# Reading a nanobody interface one mutation at a time

The most distinctive residue of this site is a histidine on a helix of the target, a polar aromatic ring set among greasy leucine and isoleucine side chains. The target is a DUF930 domain-containing protein from Hyphomicrobiales, and the binder is a nanobody, a single antibody domain that makes its contacts through three loops, CDR1 to CDR3.

Target sequence: MVRTAVASIIAALILFSGPASASDKLQKHLEDILKRMDPATRLEQVCDAEAMKRINRDNRELRIDRSVVSAITEPRVKGDTLSGSGAAFRSRGKWYQYSFTCKATPDRLRVISFEYKVGHEIPEAQWSQHGLYQ

Starting nanobody: QVQLQESGGGLVQPGGSLRLSCAASGLDLEFYDASWYRQAPGKERELVATTSSSDGSTQYADSVKGRFTISRDNAKNTVSLQMNSLKPEDTAVYYCNLAFGLGRIRLDYWGQGTQVTVSS

Modelled complex:
Amino acid sequence: MVRTAVASIIAALILFSGPASASDKLQKHLEDILKRMDPATRLEQVCDAEAMKRINRDNRELRIDRSVVSAITEPRVKGDTLSGSGAAFRSRGKWYQYSFTCKATPDRLRVISFEYKVGHEIPEAQWSQHGLYQ
Amino acid sequence: QVQLQESGGGLVQPGGSLRLSCAASGLDLEFYDASWYRQAPGKERELVATTSSSDGSTQYADSVKGRFTISRDNAKNTVSLQMNSLKPEDTAVYYCNLAFGLGRIRLDYWGQGTQVTVSS
């Protein structure tokens, strides 16, 4: 038994289903939550999750911890695509408007494509009327 | 299947210390914001301390800053509250809360509470 050969062969055989990464655990956790939702709610929530992922990836300094695609206005649905200009995200205790187009898989558990444009800060005086909180 | 079990409460003299622990099962703590709340008789439940799942930042009520420390151990699936320099005003039932937010939806889980009594 050569360590490299045994580790490689055993690792290949064992790794055909190897341990989940942190990213895989988060995705599975999200999918488990989403499966319990009706399809309309699921589309909104999978897009909210993708918004946080994509915006944080592109803008690590923002450190957003919430997104509401329907914050200011209801987004439009066409098939499995959700789009709107009245979304908001929370960054370091403040809310910002953003617009987006989000296409989900047919089961609405994953996002195929996501585009967005960050807008302006939402004044605190307007948060309560949109159901936004710190 | 999700359960939160608090422990570590009890009777302590003023100036003493207690360490509360919240053991979670049926979920992965790393995805949840974790908080301790307390409720004294005749008062509303109030936030004591919180720690964010996203960046580990903490916040404390003004009345406990410098005396209490929230910590989490994701490997053990536990949240703790170290309480030092305890005062009679800290007497309350302490509750563990785990929260996951997605859009407008909030999934909250609460423990049953553990009594802390600070009395001479």

Residues are numbered sequentially along each chain. The histidine is target His29, with Leu26, Leu30 and Ile33 on the same helix and the positively charged Lys25 close by. Further along lie Gln45 and Ala49 on a second helix, then a strand carrying Asp65, Arg66 and Val68. In the starting model, CDR1 of the binder lay over Lys25 and His29, CDR2 reached target Arg63, and CDR3 ran from the first helix to the strand. Every judgement about binding here was drawn from predicted structures; nothing was measured. Each candidate was compared with the best design so far, which at first was the starting nanobody.

## 1. Phe100→Arg

Phe100, in CDR3 of the binder, packed against target His29 and Ile33. The mutation put a long, positively charged side chain in place of the aromatic ring.

Predicted engagement of the target by the Phe100→Arg variant waned, and the starting design remained the best. Arg100 found no lasting contact, the pose shifted, and the binder's Glu30 lost its salt bridge with Lys25. A likely reason is that a charged side chain could not replace the ring's nonpolar packing.

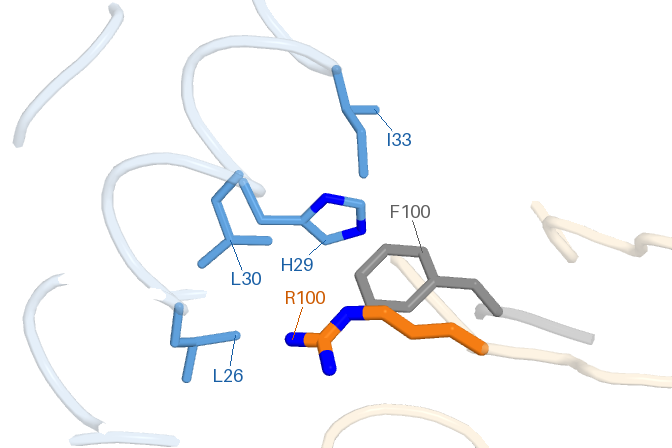
Phe100→Arg in close-up, with the old side chain in gray, the new one in orange and target residues Leu26, His29, Leu30 and Ile33 in blue. Here and below, any dashes link polar atoms that lie close in one sampled model; the description keeps to bonds found in a majority of the models.

## 2. Asp55→Tyr + Arg104→Ala

Asp55, in CDR2, formed a salt bridge with target Arg63. Arg104, in CDR3, packed on Val68 while its side chain hydrogen-bonded to the backbone of Ser70, Ala71 and His130. This candidate replaced the first with tyrosine and the second with alanine.

The predicted binding call for the pair was a large loss, so the best design so far did not change. The model gave no trustworthy placement for either new residue. Both mutations removed a charge that had a partner on the target, which may be why the pair failed, but their shares cannot be separated.

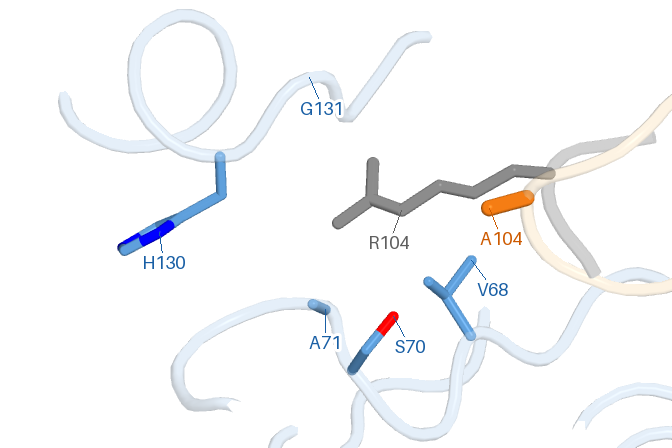
Arg104→Ala in close-up, with target residues Val68, Ser70, Ala71, His130 and Gly131.

## 3. Arg104→Ile

Here Arg104 was changed alone. The same packing on Val68 and the same hydrogen bonds to the target's backbone were at stake, and isoleucine offered a greasy, uncharged side chain instead.

For the Arg104→Ile variant, predicted affinity for the target fell far below that of the best design so far, which was kept. No reliable pose emerged. Isoleucine can pack against a valine, but its side chain cannot hydrogen-bond, and that is the probable cost.

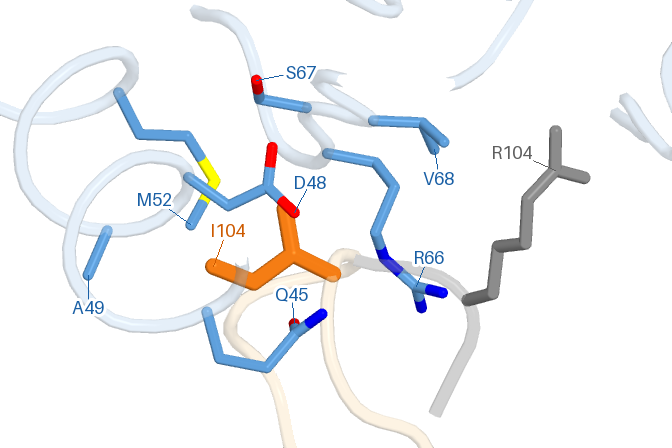
Arg104→Ile laid onto the earlier design's pose, with target residues including Gln45, Ala49, Arg66 and Val68.

## 4. Gly103→Ile

Gly103, the neighbor of Arg104 in CDR3, has no side chain. Its backbone hydrogen-bonded to target Gln45 and Arg66. The mutation added a bulky, branched side chain at that point.

The predicted verdict on this variant was strongly destabilizing for binding, and the best design so far stood. The modelled complex had no dependable pose to read contacts from. The added bulk probably did not fit where the backbone had come so close to the target.

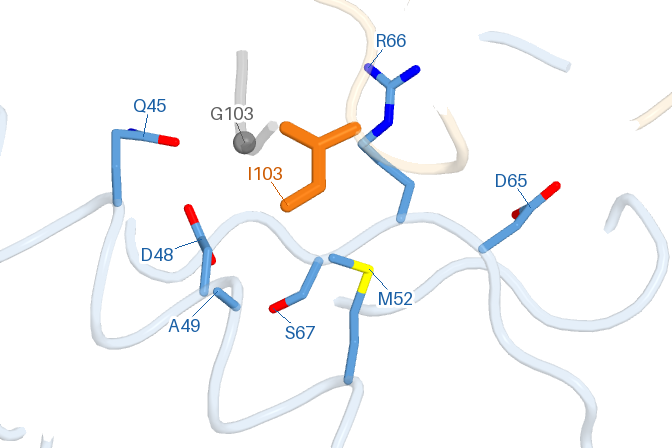
Gly103→Ile laid onto the earlier design's pose, with target residues including Gln45, Asp48, Asp65 and Arg66.

## 5. Glu30→Trp + Gly103→Ser

Glu30, in CDR1, formed a salt bridge with target Lys25, while Gly103 made its backbone hydrogen bonds to Gln45 and Arg66. Tryptophan replaced the first and serine, a much smaller addition than isoleucine, the second.

By prediction, the two mutations made the nanobody bind the target much worse, and they were not carried forward. Neither new residue could be placed with confidence. The loss of a negative charge facing Lys25 may have contributed, as may the extra atoms at position 103; the pair does not say which mattered more.

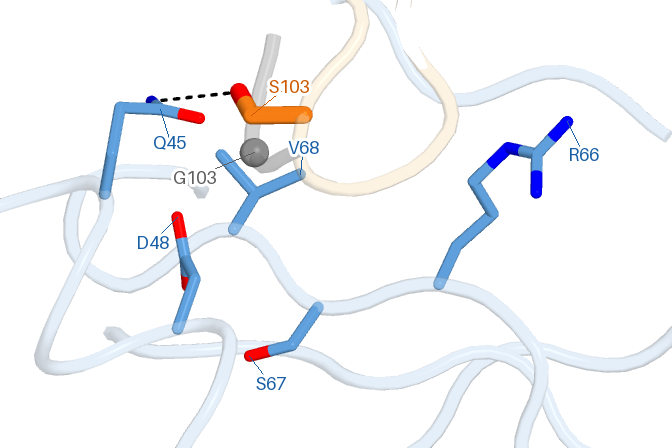
Gly103→Ser in close-up, with target residues Gln45, Asp48, Arg66, Ser67 and Val68.

## 6. Phe31→Asn + Tyr32→Met

Both residues sit in CDR1. Phe31 packed on Lys25, Leu26 and His29, and Tyr32 packed on His29. The candidate swapped two aromatic rings for a small polar side chain and a flexible nonpolar one.

Predicted engagement of the target persisted about unchanged, and the best design so far kept its place. Yet the pose was a different one, and neither Asn31 nor Met32 held a steady contact. The contacts do not explain why the ranking held.

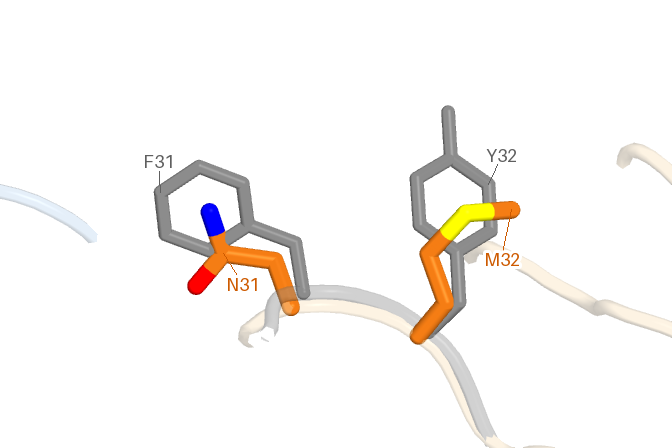
Phe31→Asn and Tyr32→Met, with the old binder laid onto the new pose and no target residue close enough to be drawn.

## 7. Glu30→Leu + Phe100→Arg

This candidate repeated Phe100→Arg, giving up the packing on His29 and Ile33, and added Glu30→Leu, which removed the acid bridged to Lys25.

The predicted binding call was again a loss, this time a large one, and the best design so far was retained. The model did not settle on a credible pose. Since Phe100→Arg alone had been predicted to cost less, leucine at position 30 probably added to the damage, perhaps because it cannot pair with a lysine.

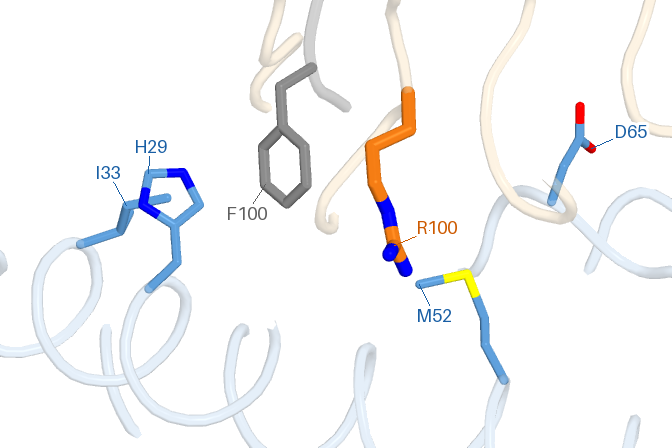
Phe100→Arg in close-up, with target residues His29, Ile33, Met52 and Asp65.

## 8. Phe100→Ile + Gly101→Trp

Phe100 packed on His29 and Ile33, and Gly101, next to it in CDR3, made only slight contact with target Arg66. Isoleucine kept position 100 greasy but gave up its ring; tryptophan put the largest side chain of all where there had been none.

Predicted affinity for the target fell far below the best design so far, which was left as it was. The new residues had no position worth trusting. Tryptophan's bulk at a former glycine is a plausible cause, though the pair leaves this unproven.

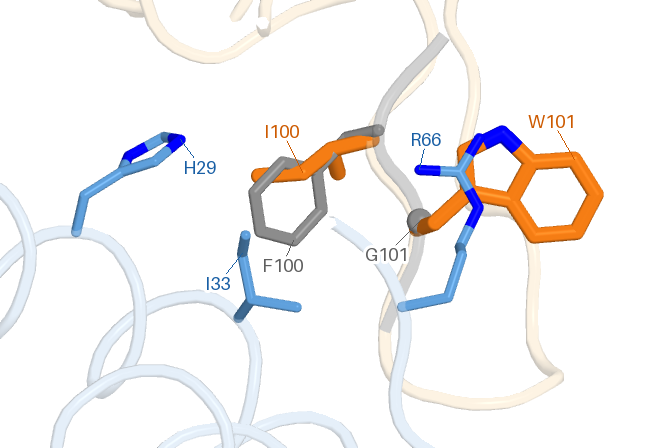
Phe100→Ile and Gly101→Trp in close-up, with target residues His29, Ile33 and Arg66.

## 9. Phe31→Leu + Leu107→Ser

Phe31 packed on Lys25, Leu26 and His29 from CDR1, while Leu107, at the far end of CDR3, packed on Ile33. One mutation traded a ring for a smaller nonpolar side chain, the other a nonpolar side chain for a small polar one.

The predicted verdict was destabilizing for binding, and the best design so far was unchanged. No firm pose was available to show what replaced the old contacts. Serine is a poor match for Ile33, which may be part of the reason.

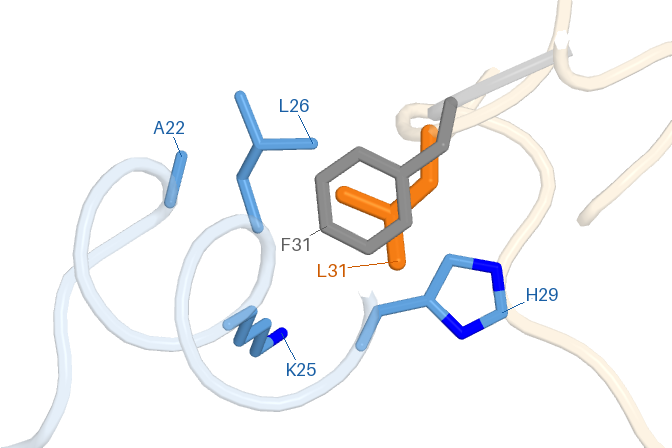
Phe31→Leu in close-up, with target residues Ala22, Lys25, Leu26 and His29.

## 10. Phe100→Ile + Arg104→Trp

Phe100→Ile returned with a different partner. Arg104, with its packing on Val68 and its hydrogen bonds to the backbone of Ser70, Ala71 and His130, became tryptophan, a large aromatic residue without a charge.

By prediction, this pair made the binder hold the target much worse, and neither mutation was kept. Again the model offered no pose to rely on. Tryptophan is large enough to fill space but lacks arginine's charge and much of its hydrogen-bonding capacity, a likely handicap here.

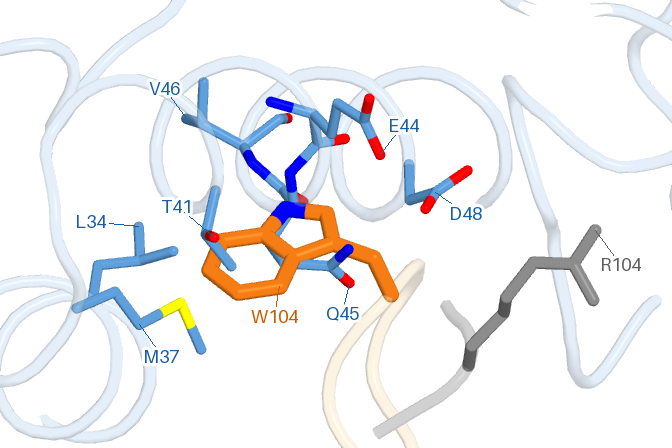
Arg104→Trp laid onto the earlier design's pose, with target residues including Met37, Thr41, Gln45 and Asp48.

## 11. Leu107→Phe

Leu107 packed on Ile33 of the target. Phenylalanine kept the position nonpolar while making it larger and aromatic.

Predicted engagement stayed about level, and the best design so far was not replaced. Phe107 packed on both Ile33 and Met37, but the pose shifted: Asp28 and Glu30 of the binder lost their salt bridges with Lys25, and Ile105 lost its packing on Met37. The new nonpolar contact may have offset those losses.

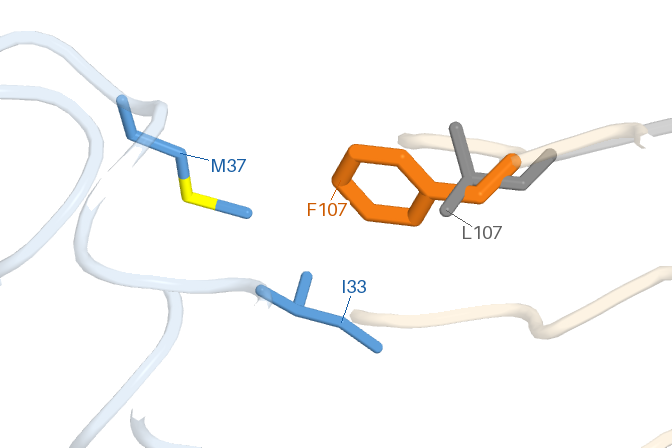
Leu107→Phe in close-up, with target residues Ile33 and Met37.

## 12. Asp28→Pro + Ser54→Arg

Asp28, in CDR1, formed a salt bridge with Lys25. Ser54, in CDR2, had only a glancing contact with target Asp65. Proline removed a charge from the first position, and arginine added one at the second.

The predicted binding call was a gain, and this double mutant became the best design so far. Pro28 packed on Lys25 and His29, and Arg54 packed on Asp65 and formed a salt bridge with it, while Phe100 lost its packing on His29 as the pose shifted. Arginine's charge opposite an aspartate is a sensible source of the gain, but neither mutation was tested alone.

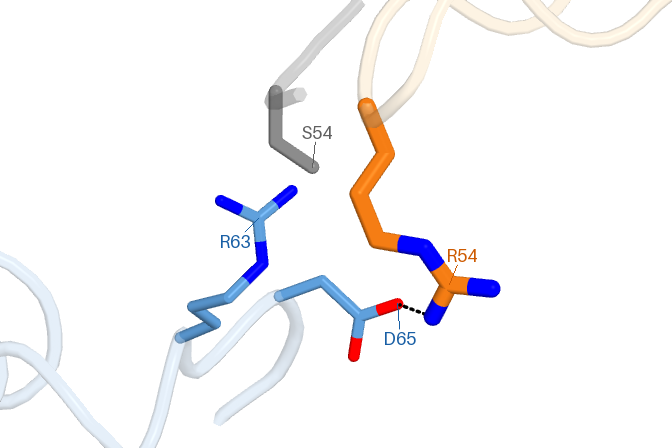
Ser54→Arg in close-up, with target residues Arg63 and Asp65.

## 13. Leu102→Trp

Now built on the design with Pro28 and Arg54, this candidate changed Leu102 of CDR3, which packed on Gln45 and Ala49, to the much larger tryptophan.

For the Leu102→Trp variant, predicted affinity fell relative to the best design so far, which was kept. Trp102 gained packing on Leu30, Asp48, Ala49 and Met52, and its backbone hydrogen-bonded to that of Ser67. But the pose shifted and Gly103 lost its hydrogen bonds to Gln45 and Arg66. The larger side chain probably cost more through that displacement than its own contacts returned.

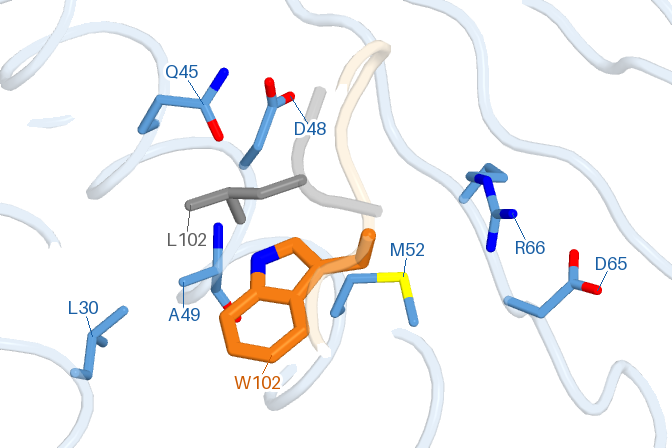
Leu102→Trp in close-up, with target residues including Leu30, Gln45, Ala49, Met52 and Arg66.

## 14. Gly101→Glu + Gly103→Ser

Gly101 still brushed Arg66, and Gly103 still hydrogen-bonded through its backbone to Gln45 and Arg66. The first became an acid, the second a small polar residue.

The predicted verdict was destabilizing for binding, and the best design so far remained in place. Glu101 held no steady contact despite the nearby arginine, and Ser103 packed on Asp48 in place of the earlier hydrogen bonds. Arg54 also lost its packing on Asp65. Losing the backbone hydrogen bonds at position 103 is the likeliest cost, though the pair does not isolate it.

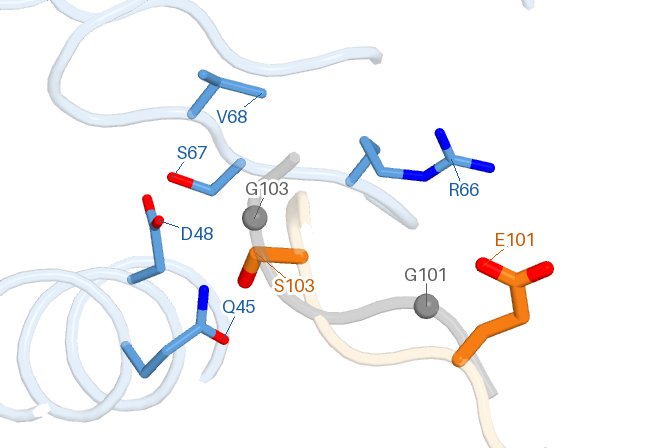
Gly103→Ser and Gly101→Glu in close-up, with target residues Gln45, Asp48, Arg66, Ser67 and Val68.

## 15. Glu30→Arg + Ile105→Asn

In the best design so far, Glu30 made only marginal contact with Lys25, and Ile105 of CDR3 packed on Met37 and Gln45. Arginine reversed the charge at the first position, and asparagine made the second polar.

By prediction, the pair made the nanobody bind the target much worse, and it was set aside. The model reached no convincing pose. Arginine near a lysine invites repulsion, and asparagine suits Met37 poorly; either could have contributed.

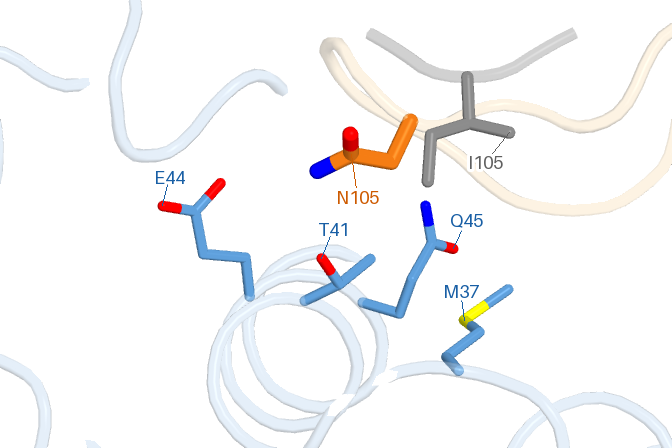
Ile105→Asn in close-up, with target residues Met37, Thr41, Glu44 and Gln45.

## 16. Phe100→Arg

The mutation from the first candidate was tried again on the design with Pro28 and Arg54. In this pose Phe100 no longer had a steady contact with the target.

Predicted engagement of the target intensified, and the variant became the best design so far. Arg100 itself only grazed Met52. Around it, Pro28 and Glu30 gained packing on Leu26, and Phe31 on Ile33, while Leu102 lost Gln45 and Ala49. Here there was no ring packing left to sacrifice, which may be why the same mutation now fared differently; its own slight contact does not explain the gain.

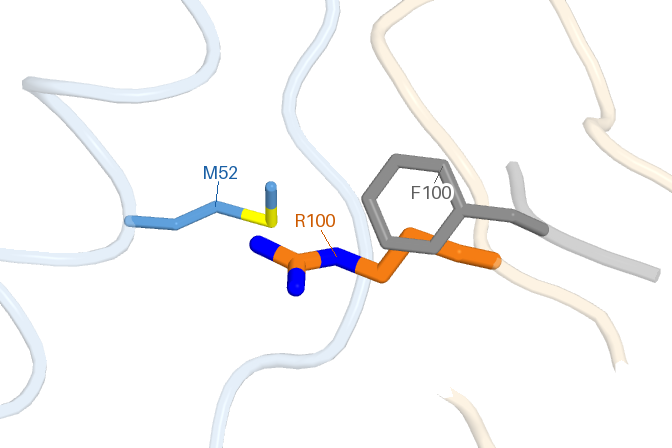
Phe100→Arg in close-up, with target residue Met52.

## What this target wants from a binder

The overall best design carried Asp28→Pro, Ser54→Arg and Phe100→Arg. It was predicted to bind far better than the start, with moderate confidence in its interface.

Final nanobody: QVQLQESGGGLVQPGGSLRLSCAASGLPLEFYDASWYRQAPGKERELVATTSSRDGSTQYADSVKGRFTISRDNAKNTVSLQMNSLKPEDTAVYYCNLARGLGRIRLDYWGQGTQVTVSS

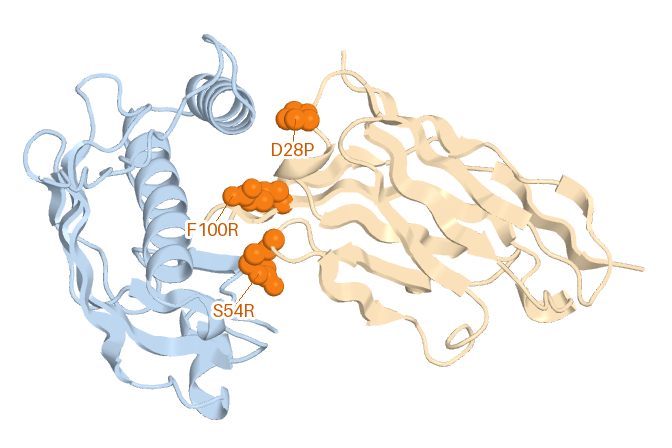
The whole final complex, with the target in pale blue, the binder in pale orange and the side chains that differ from the start as orange spheres.

The predictions favor keeping arginine at position 104, where it reaches Val68 and the backbone of Ser70 and His130. Isoleucine alone was predicted to be very costly there, and alanine and tryptophan failed in pairs. They also favor glycine at 103, whose backbone meets Gln45 and Arg66: isoleucine failed alone, serine in both its pairs.

Around His29, Leu26 and Ile33, nonpolar and aromatic side chains from CDR1 suit the surface, though the neutral Phe31 and Tyr32 swap warns against calling those rings essential. Position 107 tolerated leucine or phenylalanine against Ile33; serine remains doubtful, having been tried only in a pair. Leucine at 102 was favored over tryptophan, and a nonpolar residue at 105 looks prudent, though asparagine was never tested alone.

Charge needs matching to its surroundings. An acid at 55 faces Arg63, and arginine at 54 came with a predicted gain, near both Asp65 and Arg63. Glu30 is best left alone, since every replacement came in a pair predicted to be far worse. Position 100 teaches the broadest lesson: arginine was unfavorable while phenylalanine still packed on the helix, and favorable once that contact had gone. A mutation's predicted value depends on the pose it enters.